Mutations in a minibinder against a SET domain-containing protein

The target was a SET domain-containing protein, with the sequence: MYRPLPDGLTIKESNVQGLGLFATKDFDADIVLGIVHIQNKNFPHGYIRTALGAFYNHSEDPNCVNVKGFWHQLPVCYLKTIRTIKAGEELTAKYTLYKDFKE

The starting binder, and first parent sequence, was: MSELEKQELLFLILGGADPDELAKYKKPYVKFFKELGINVTEKDIQDIVDDMKKNGEEYRKYYYEKYQ

Predicted starting complex, target first:
Amino acid sequence: MYRPLPDGLTIKESNVQGLGLFATKDFDADIVLGIVHIQNKNFPHGYIRTALGAFYNHSEDPNCVNVKGFWHQLPVCYLKTIRTIKAGEELTAKYTLYKDFKE
Amino acid sequence: MSELEKQELLFLILGGADPDELAKYKKPYVKFFKELGINVTEKDIQDIVDDMKKNGEEYRKYYYEKYQ
């Protein structure tokens, strides 16, 4: 059956709060990890949160960024690495920071 | 969208969802999936909610760690 998280990612107890998203393999910088939000006005805050989007934590010094884009014509938000990630590291993003800003 | 991609999307959304949000927003979920050609009923969603609440957060944690 399908795994709710992309390959190389898992959920563990966070050192910061609750559960967190962790790498189980190395990732290079600038790698798209998966979809975290799907935009939809019929849901709270205007989006559907995915399994991946449910478990990463906020950090003021993150190793990932949220990136707006499309998946099969669905407007989505991706989680993308912004530096090299080693297996065992917690993945974090700044909740208000987006990349590929073009205006 | 292919049938495989539809199933991947279904699992991506429902597999990690908060059961209280699933239960509260069943109709929006059904509508969203139907617009994409994915036939999910409110009963299907409630069955998932019931399973999640029976097994709780421990089941979700075990499931994710089992599959890395």
């Amino acid at each position: 059956m399908y795994r709710p998280l992309p390959d190389g990612l898992t959920i563990k107890e966070s050192n910061v709060q609750g559960l967190g998203l962790f790498a189980t393999k190395d990732f290079d910088a600038d790698i798209v990890l998966g979809i975290v939000h799907i935009q939809n006005k019929n849901f709270p805050h205007g989006y559907i949160r995915t399994a991946l989007g449910a478990f990463y934590n906020h950090s003021e010094d993150p190793n990932c960024v949220n990136v707006k884009g499309f998946w099969h014509q669905l407007p989505v938000c991706y989680l993308k690495t912004i530096r090299t990630i080693k297996a065992g590291e917690e993945l974090t993003a700044k909740y208000t920071l987006y990349k590929d800003f073009k205006e | 969208m292919s049938e495989l991609e539809k199933q991947e999307l279904l699992f991506l959304i429902l597999g990690g969802a908060d059961p209280d949000e699933l239960a509260k927003y069943k109709k929006p979920y059904v509508k969203f999936f139907k617009e994409l050609g994915i036939n999910v009923t409110e009963k299907d969603i409630q069955d998932i909610v019931d399973d999640m609440k029976k097994n709780g957060e421990e089941y979700r944690k075990y499931y994710y760690e089992k599959y890395q």

All structures and binding outcomes below were predicted by computation, and none was measured.

The Y29V variant was predicted to bind more weakly than the parent sequence and was dropped. Tyr29, in binder helix 2, had rested against target Phe43, and with valine the binder could not be placed reliably on the target. A short, branched side chain probably could not replace the contact between the two aromatic rings.

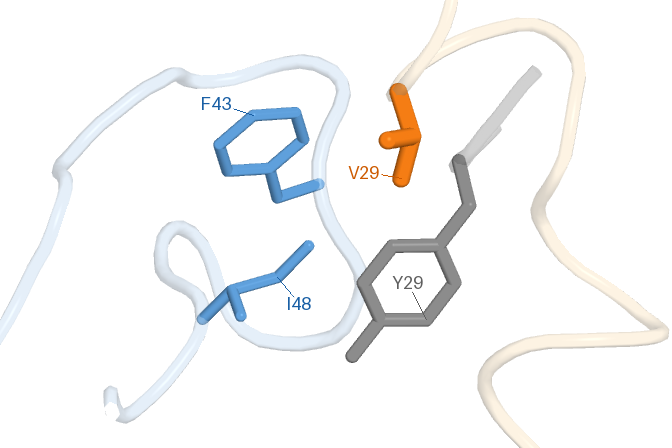
Y29V is shown near target Phe43 and Ile48, with the old side chain gray, the new one orange and target residues blue. Throughout, dashed lines are the polar contacts of just the one model drawn; the text goes by what most predictions agree on, which may be fewer bonds.

L9I left predicted affinity about the same and was not kept. Leu9, in binder helix 1, lay against target Trp71, while isoleucine also reached target His72 and Leu74. Target Trp71 gained binder Glu8 and Leu12 as neighbors and lost binder Met1. Either aliphatic side chain appeared to suit this patch.

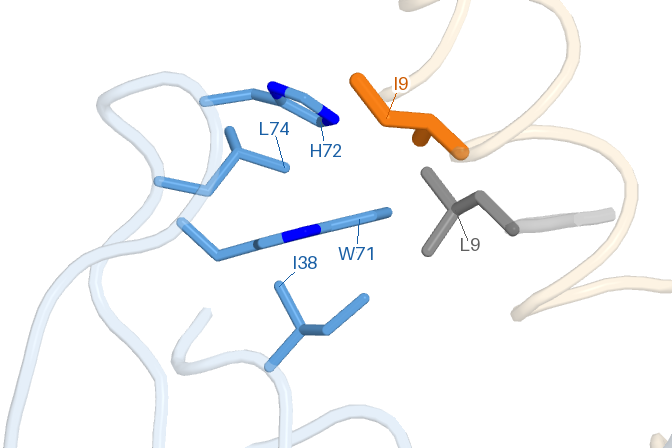
L9I is shown with target Ile38, Trp71, His72 and Leu74.

The double mutation F11Y/Y63F was predicted to bind about as tightly as the parent sequence, which stayed in place. In binder helix 1, Phe11 had grazed target Pro4, and tyrosine added only a glancing contact with target Tyr2. In helix 4, position 63 exchanged a light touch on target Arg3 for firmer contact with target Pro4. Both positions kept their rings, perhaps explaining the similar outcome.

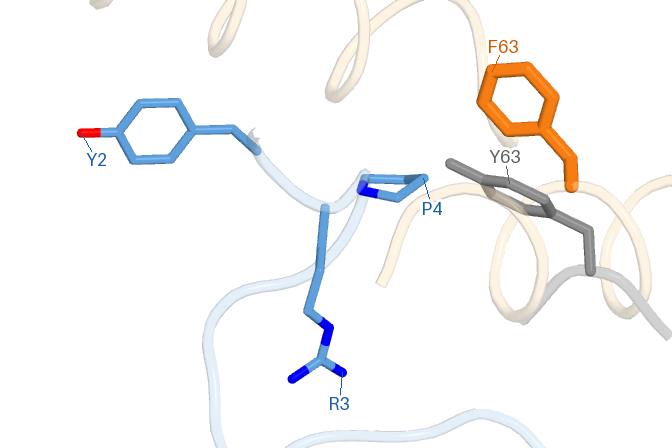
Y63F is shown with target Tyr2, Arg3 and Pro4.

With F11D, predicted affinity was essentially unchanged, and the mutation was set aside. Binder Asp11 sat against target Tyr2, whereas phenylalanine had only brushed target Pro4. That a small acid could replace the ring suggested that the ring contributed little.

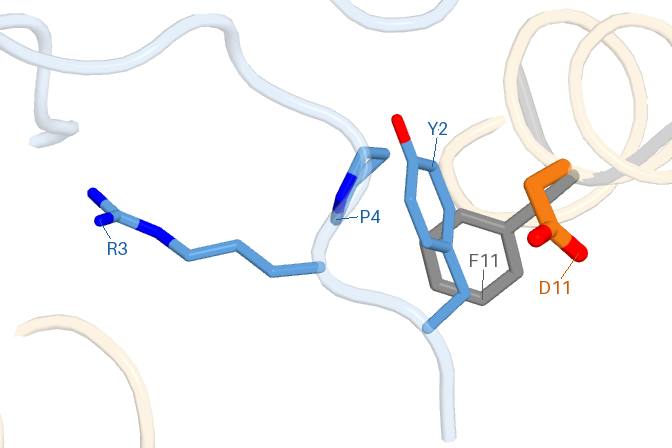
F11D appears beside target Tyr2, Arg3 and Pro4.

Y64L made no clear difference to predicted affinity and was not carried forward. Tyr64, in binder helix 4, had skimmed target Arg3, while leucine settled against target Ile11 and Leu19. These were chemically suitable partners for leucine, but the new contacts brought no evident advantage.

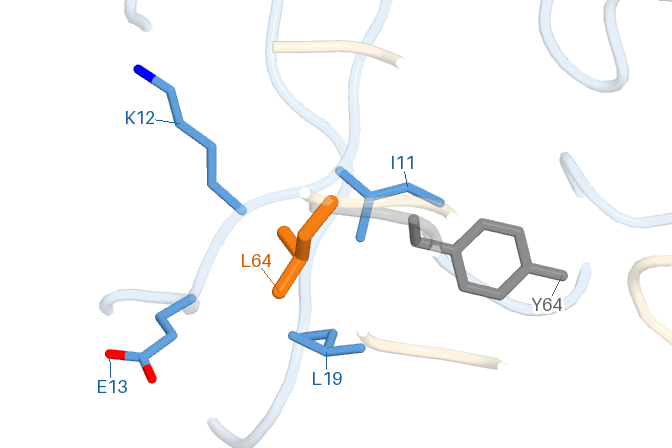
Y64L is shown with target Ile11, Lys12, Glu13 and Leu19, with the old binder overlaid on the new pose.

Y63F on its own was predicted to bind much like the parent sequence and was not adopted. Binder Tyr63 had made marginal contact with target Arg3, and phenylalanine found no consistent partner. The hydroxyl seemed to matter little in this background.

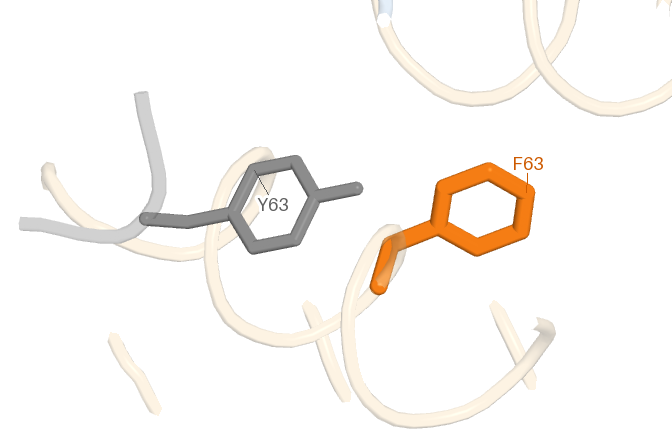
Y63F is shown with the old binder overlaid on the new pose and no target residue close enough to draw.

For F32L/Q68N, predicted affinity decreased sharply, and the variant was discarded. Phe32, in binder helix 2, had nestled among target Ile38, Ile48 and Leu74, while the binder's terminal Gln68 had no stable contact. The variant gave no dependable binding arrangement. Losing the large ring from that hydrophobic patch was the likelier cause, although the two mutations were not separated.

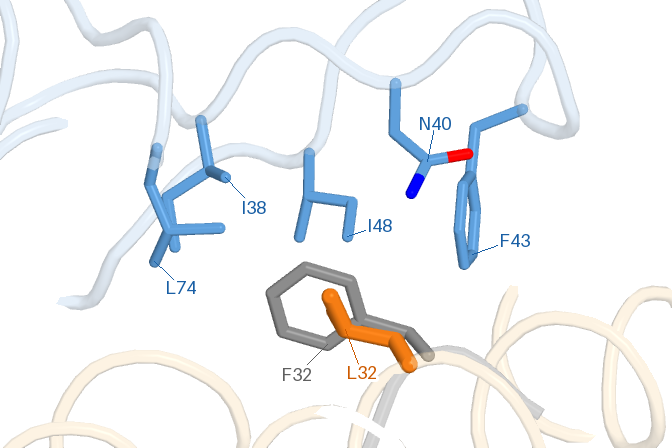
F32L is shown among target Ile38, Asn40, Phe43, Ile48 and Leu74.

F11Y alone had no appreciable effect on predicted affinity, so the parent sequence stood. Binder Tyr11 leaned on target Tyr2, replacing the faint contact between phenylalanine and target Pro4. As with aspartate, simply reaching target Tyr2 from here was apparently not enough to help.

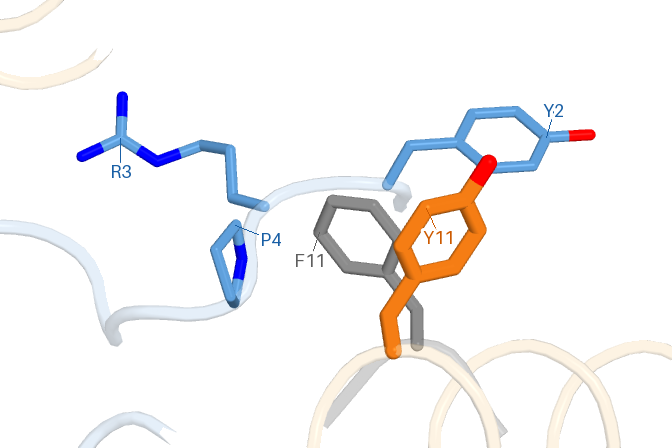
F11Y is shown with target Tyr2, Arg3 and Pro4.

The K31H variant was predicted to bind about as well as the parent sequence and was not kept. At this site in binder helix 2, both lysine and histidine only grazed target Asn42. The binder shifted, its Glu5 no longer resting against target His72 nor its Leu12 against target Ile35, which suggested some tolerance in how helix 1 was seated.

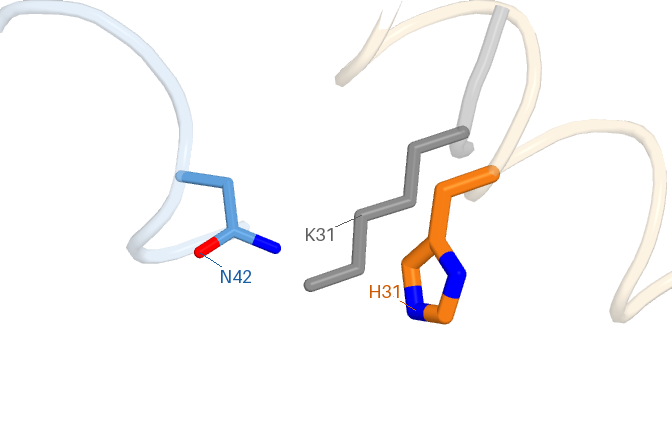
K31H appears next to target Asn42.

With Y59P, predicted affinity increased, and the variant became the parent sequence. Neither tyrosine nor proline at this position, the start of binder helix 4, made steady contact with the target. Further along the helix, however, binder Arg60 gained a hydrogen bond to the backbone of target Ala54, and binder Tyr64 gained one to target Thr10. Proline restricts the backbone and is often favorable in a helix's first turn, so it may have helped indirectly by orienting helix 4.

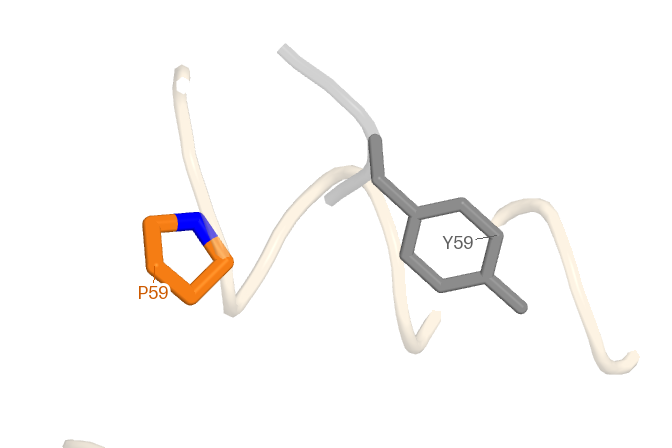
Y59P is shown with the old binder superimposed on the new pose and no target residue within drawing range.

L36V left predicted affinity level with that of the new parent sequence and was not retained. Both side chains, in binder helix 2, contacted target Leu74, so the smaller hydrophobic residue seemed adequate. Elsewhere, binder Leu4 met target Tyr2, the new hydrogen bonds from binder Arg60 and Tyr64 disappeared, and Arg60 approached the similarly charged target Arg49. The contacts did not explain why this carried no net cost.

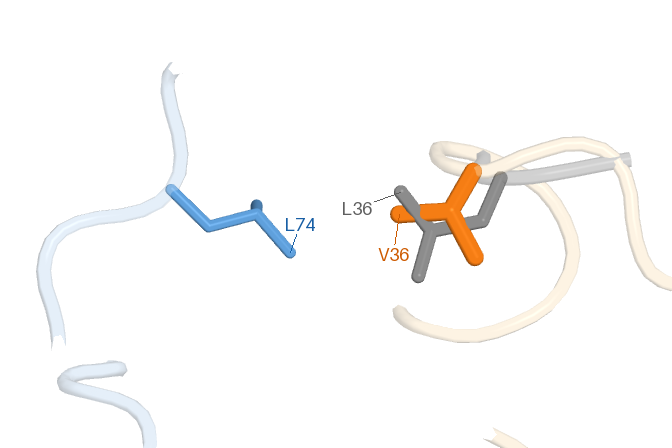
L36V is shown with target Leu74.

Predicted affinity held steady with E8M, which was not adopted. Glu8, in binder helix 1, had lain against target Tyr2 and shared a backbone hydrogen bond with it. Methionine lacked that bond but touched both target Tyr2 and Trp71. Added nonpolar contact may have offset the lost polar one.

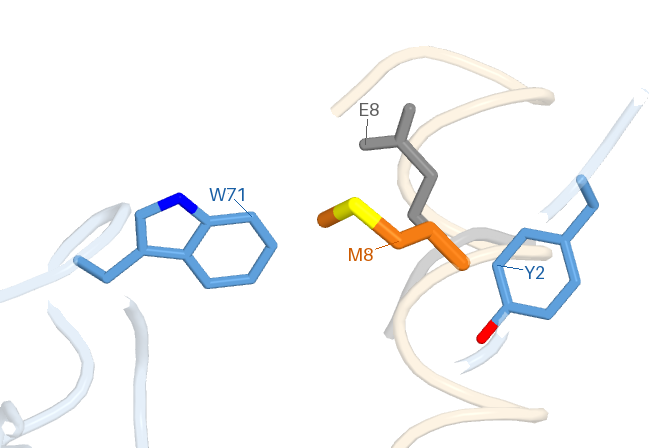
E8M is shown with target Tyr2 and Trp71.

K31S was predicted to bind comparably to the parent sequence and was set aside. Serine gave up the slight contact between binder Lys31 and target Asn42, and binder Arg60 came near the positive charge of target Arg49. Together with the histidine variant, this suggested that binder position 31 was peripheral.

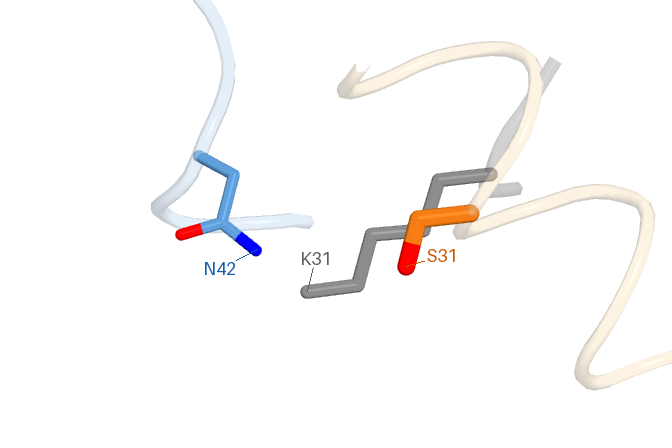
K31S is shown beside target Asn42.

L12G/G15V produced little change in predicted affinity, and neither mutation was kept. In binder helix 1, Gly12 lost leucine's contact with target Thr50 but preserved the backbone-to-backbone hydrogen bond with target Ala51. Binder Val15 lay against target Pro4, whereas glycine had only skimmed target Ala51 and Phe55, and binder Ile13 lost contact with target Ile38. Bulk added at one site may have compensated for bulk removed a turn away.

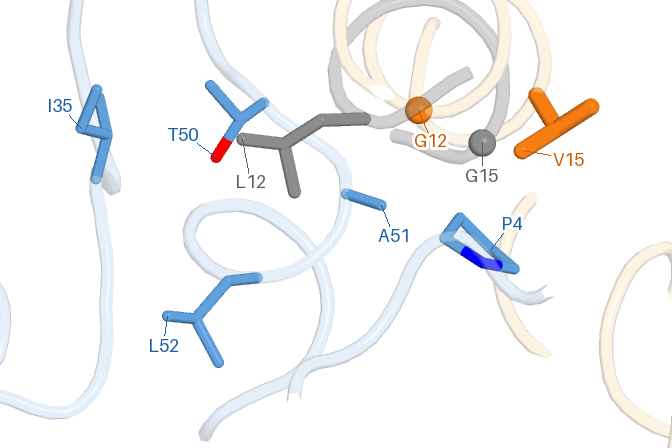
L12G/G15V is shown with target Pro4, Ile35, Thr50, Ala51 and Leu52.

For L4Y, predicted binding was about as tight as before, and the parent sequence remained. Leu4, early in binder helix 1, had brushed target Tyr2, and the larger tyrosine made no lasting contact, consistent with a site at the rim of the interface. Binder Arg60 gained contact with target Leu19 without evident benefit.

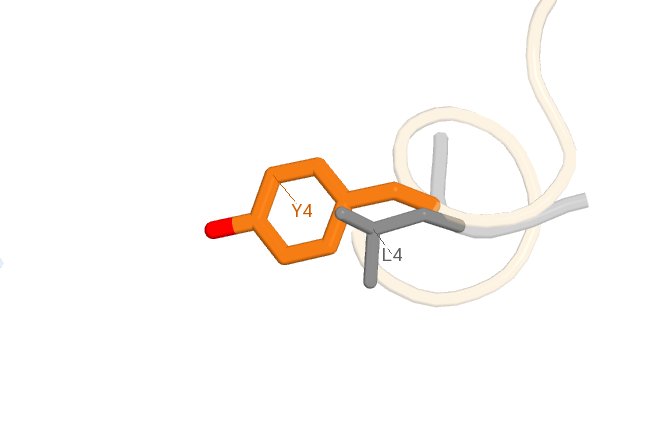
L4Y is shown with no target residue near enough to draw.

The L12Q variant was predicted to bind more tightly and became the parent sequence, carrying Y59P with it. The side chain at binder position 12 switched from target Thr50 to target Pro4, while its backbone kept the hydrogen bond with target Ala51. Glutamine can lay its methylene groups against a proline ring while leaving its amide exposed to water, which may have suited this site better than leucine's branched, nonpolar tip.

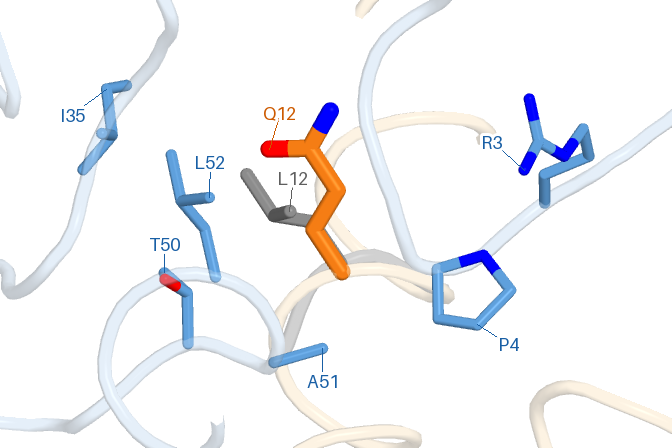
L12Q is shown with target Arg3, Pro4, Ile35, Thr50, Ala51 and Leu52.

With F11D/E58N, predicted affinity increased greatly, and both mutations entered the parent sequence. Binder Phe11 had by then been resting against target Tyr2. Aspartate kept that contact, added one with target Arg3 and formed a hydrogen bond to the Arg3 backbone, a plausible role for a carboxylate beside a basic residue. Binder position 58, in the loop before helix 4, had no steady target contact before or after, although asparagine may have capped the helix.

Elsewhere, binder Arg60 gained a hydrogen bond to the backbone of target Phe55, and binder Tyr62 met target Tyr2. Binder Leu36 moved from target Leu74 to Trp71, while binder Met1 and Ile13 lost contact with target Trp71 and Ile48, respectively. F11D alone had been neutral in the starting sequence and E58N was never tested alone, so the gain could not be assigned to either and may have depended on the mutations already present.

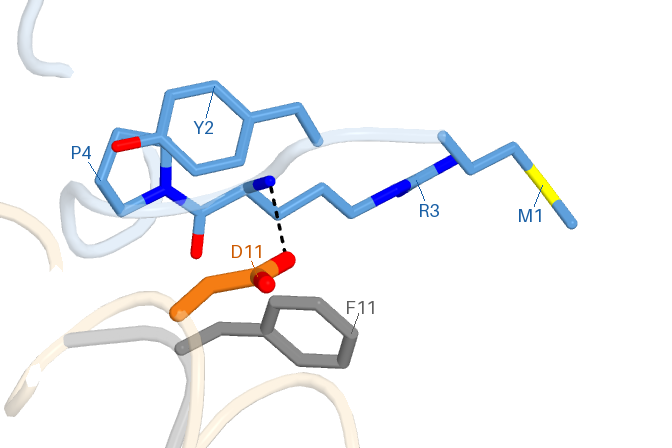
F11D is shown with target Met1, Tyr2, Arg3 and Pro4.

F32K was predicted to bind far more weakly and was rejected. Binder Phe32 had still been seated among target Ile38, Ile48 and Leu74, and with lysine no reliable placement emerged. The mutation removed the ring and introduced a charge that would be costly to bury. Both variants lacking Phe32 fared much worse, suggesting that this patch favored a large aromatic side chain.

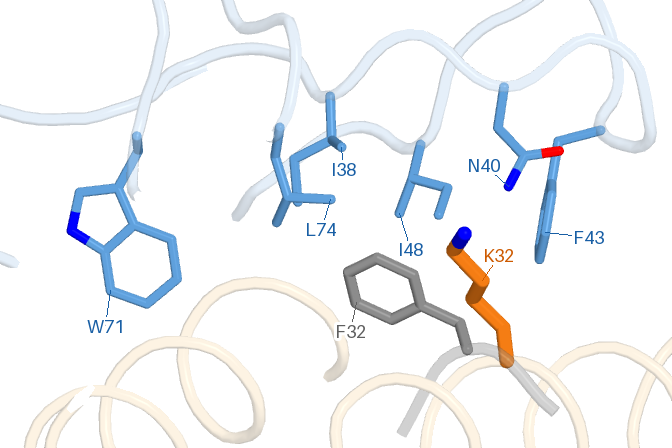
F32K is shown among target Ile38, Asn40, Phe43, Ile48, Trp71 and Leu74.

The best design overall carried F11D/L12Q/E58N/Y59P. It had a confidently modelled interface and was predicted to bind far more tightly than the starting binder.

Its sequence was: MSELEKQELLDQILGGADPDELAKYKKPYVKFFKELGINVTEKDIQDIVDDMKKNGENPRKYYYEKYQ

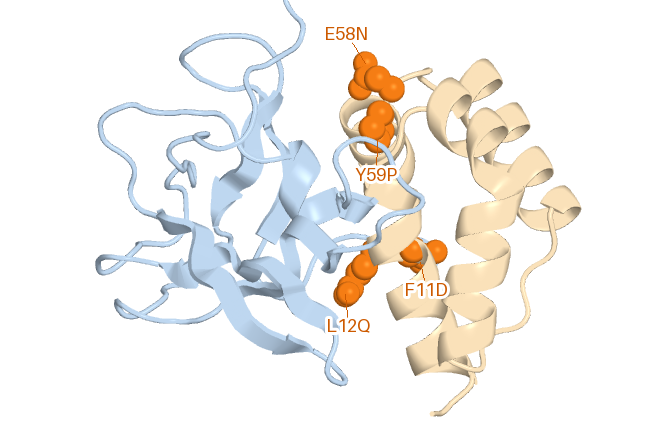
The whole final complex is shown with the target pale blue, the binder pale orange and the side chains of F11D/L12Q/E58N/Y59P as orange spheres.

The predictions favored keeping aromatic residues on binder helix 2, with Phe32 against target Ile38, Ile48 and Leu74, and Tyr29 against target Phe43. Binder Tyr25 and Pro28 also flanked target Phe43. Aliphatic side chains completed this face, with binder Leu9 and Leu36 on target Trp71 and binder Ile13 on target Ile38.

Near the target's N-terminus, the favored design used polar side chains from helix 1. Binder Asp11 bonded to the backbone of target Arg3, and binder Gln12 lay against target Pro4 while holding its backbone bond to target Ala51.

At the start of binder helix 4, the predictions favored Pro59, accompanied in the best design by Asn58, although neither steadily touched the target. Binder Arg60 then lay along target Ile11, Leu19 and Phe55, with hydrogen bonds to the backbones of the latter two and to target Asn57. Binder Tyr63 covered target Tyr2, Pro4, Leu5, Ile11 and Phe55, binder Tyr64 met target Ile11 and Leu19, and binder Tyr62 and Lys66 adjoined target Tyr2.

The changes to avoid, according to the predictions, were shrinking binder Tyr29 to valine and replacing binder Phe32 with a charged or, probably, a smaller aliphatic residue. The aliphatic swaps at binder positions 9 and 36 and the mutations tried at positions 4, 8 and 31 were tolerated but offered no predicted gain.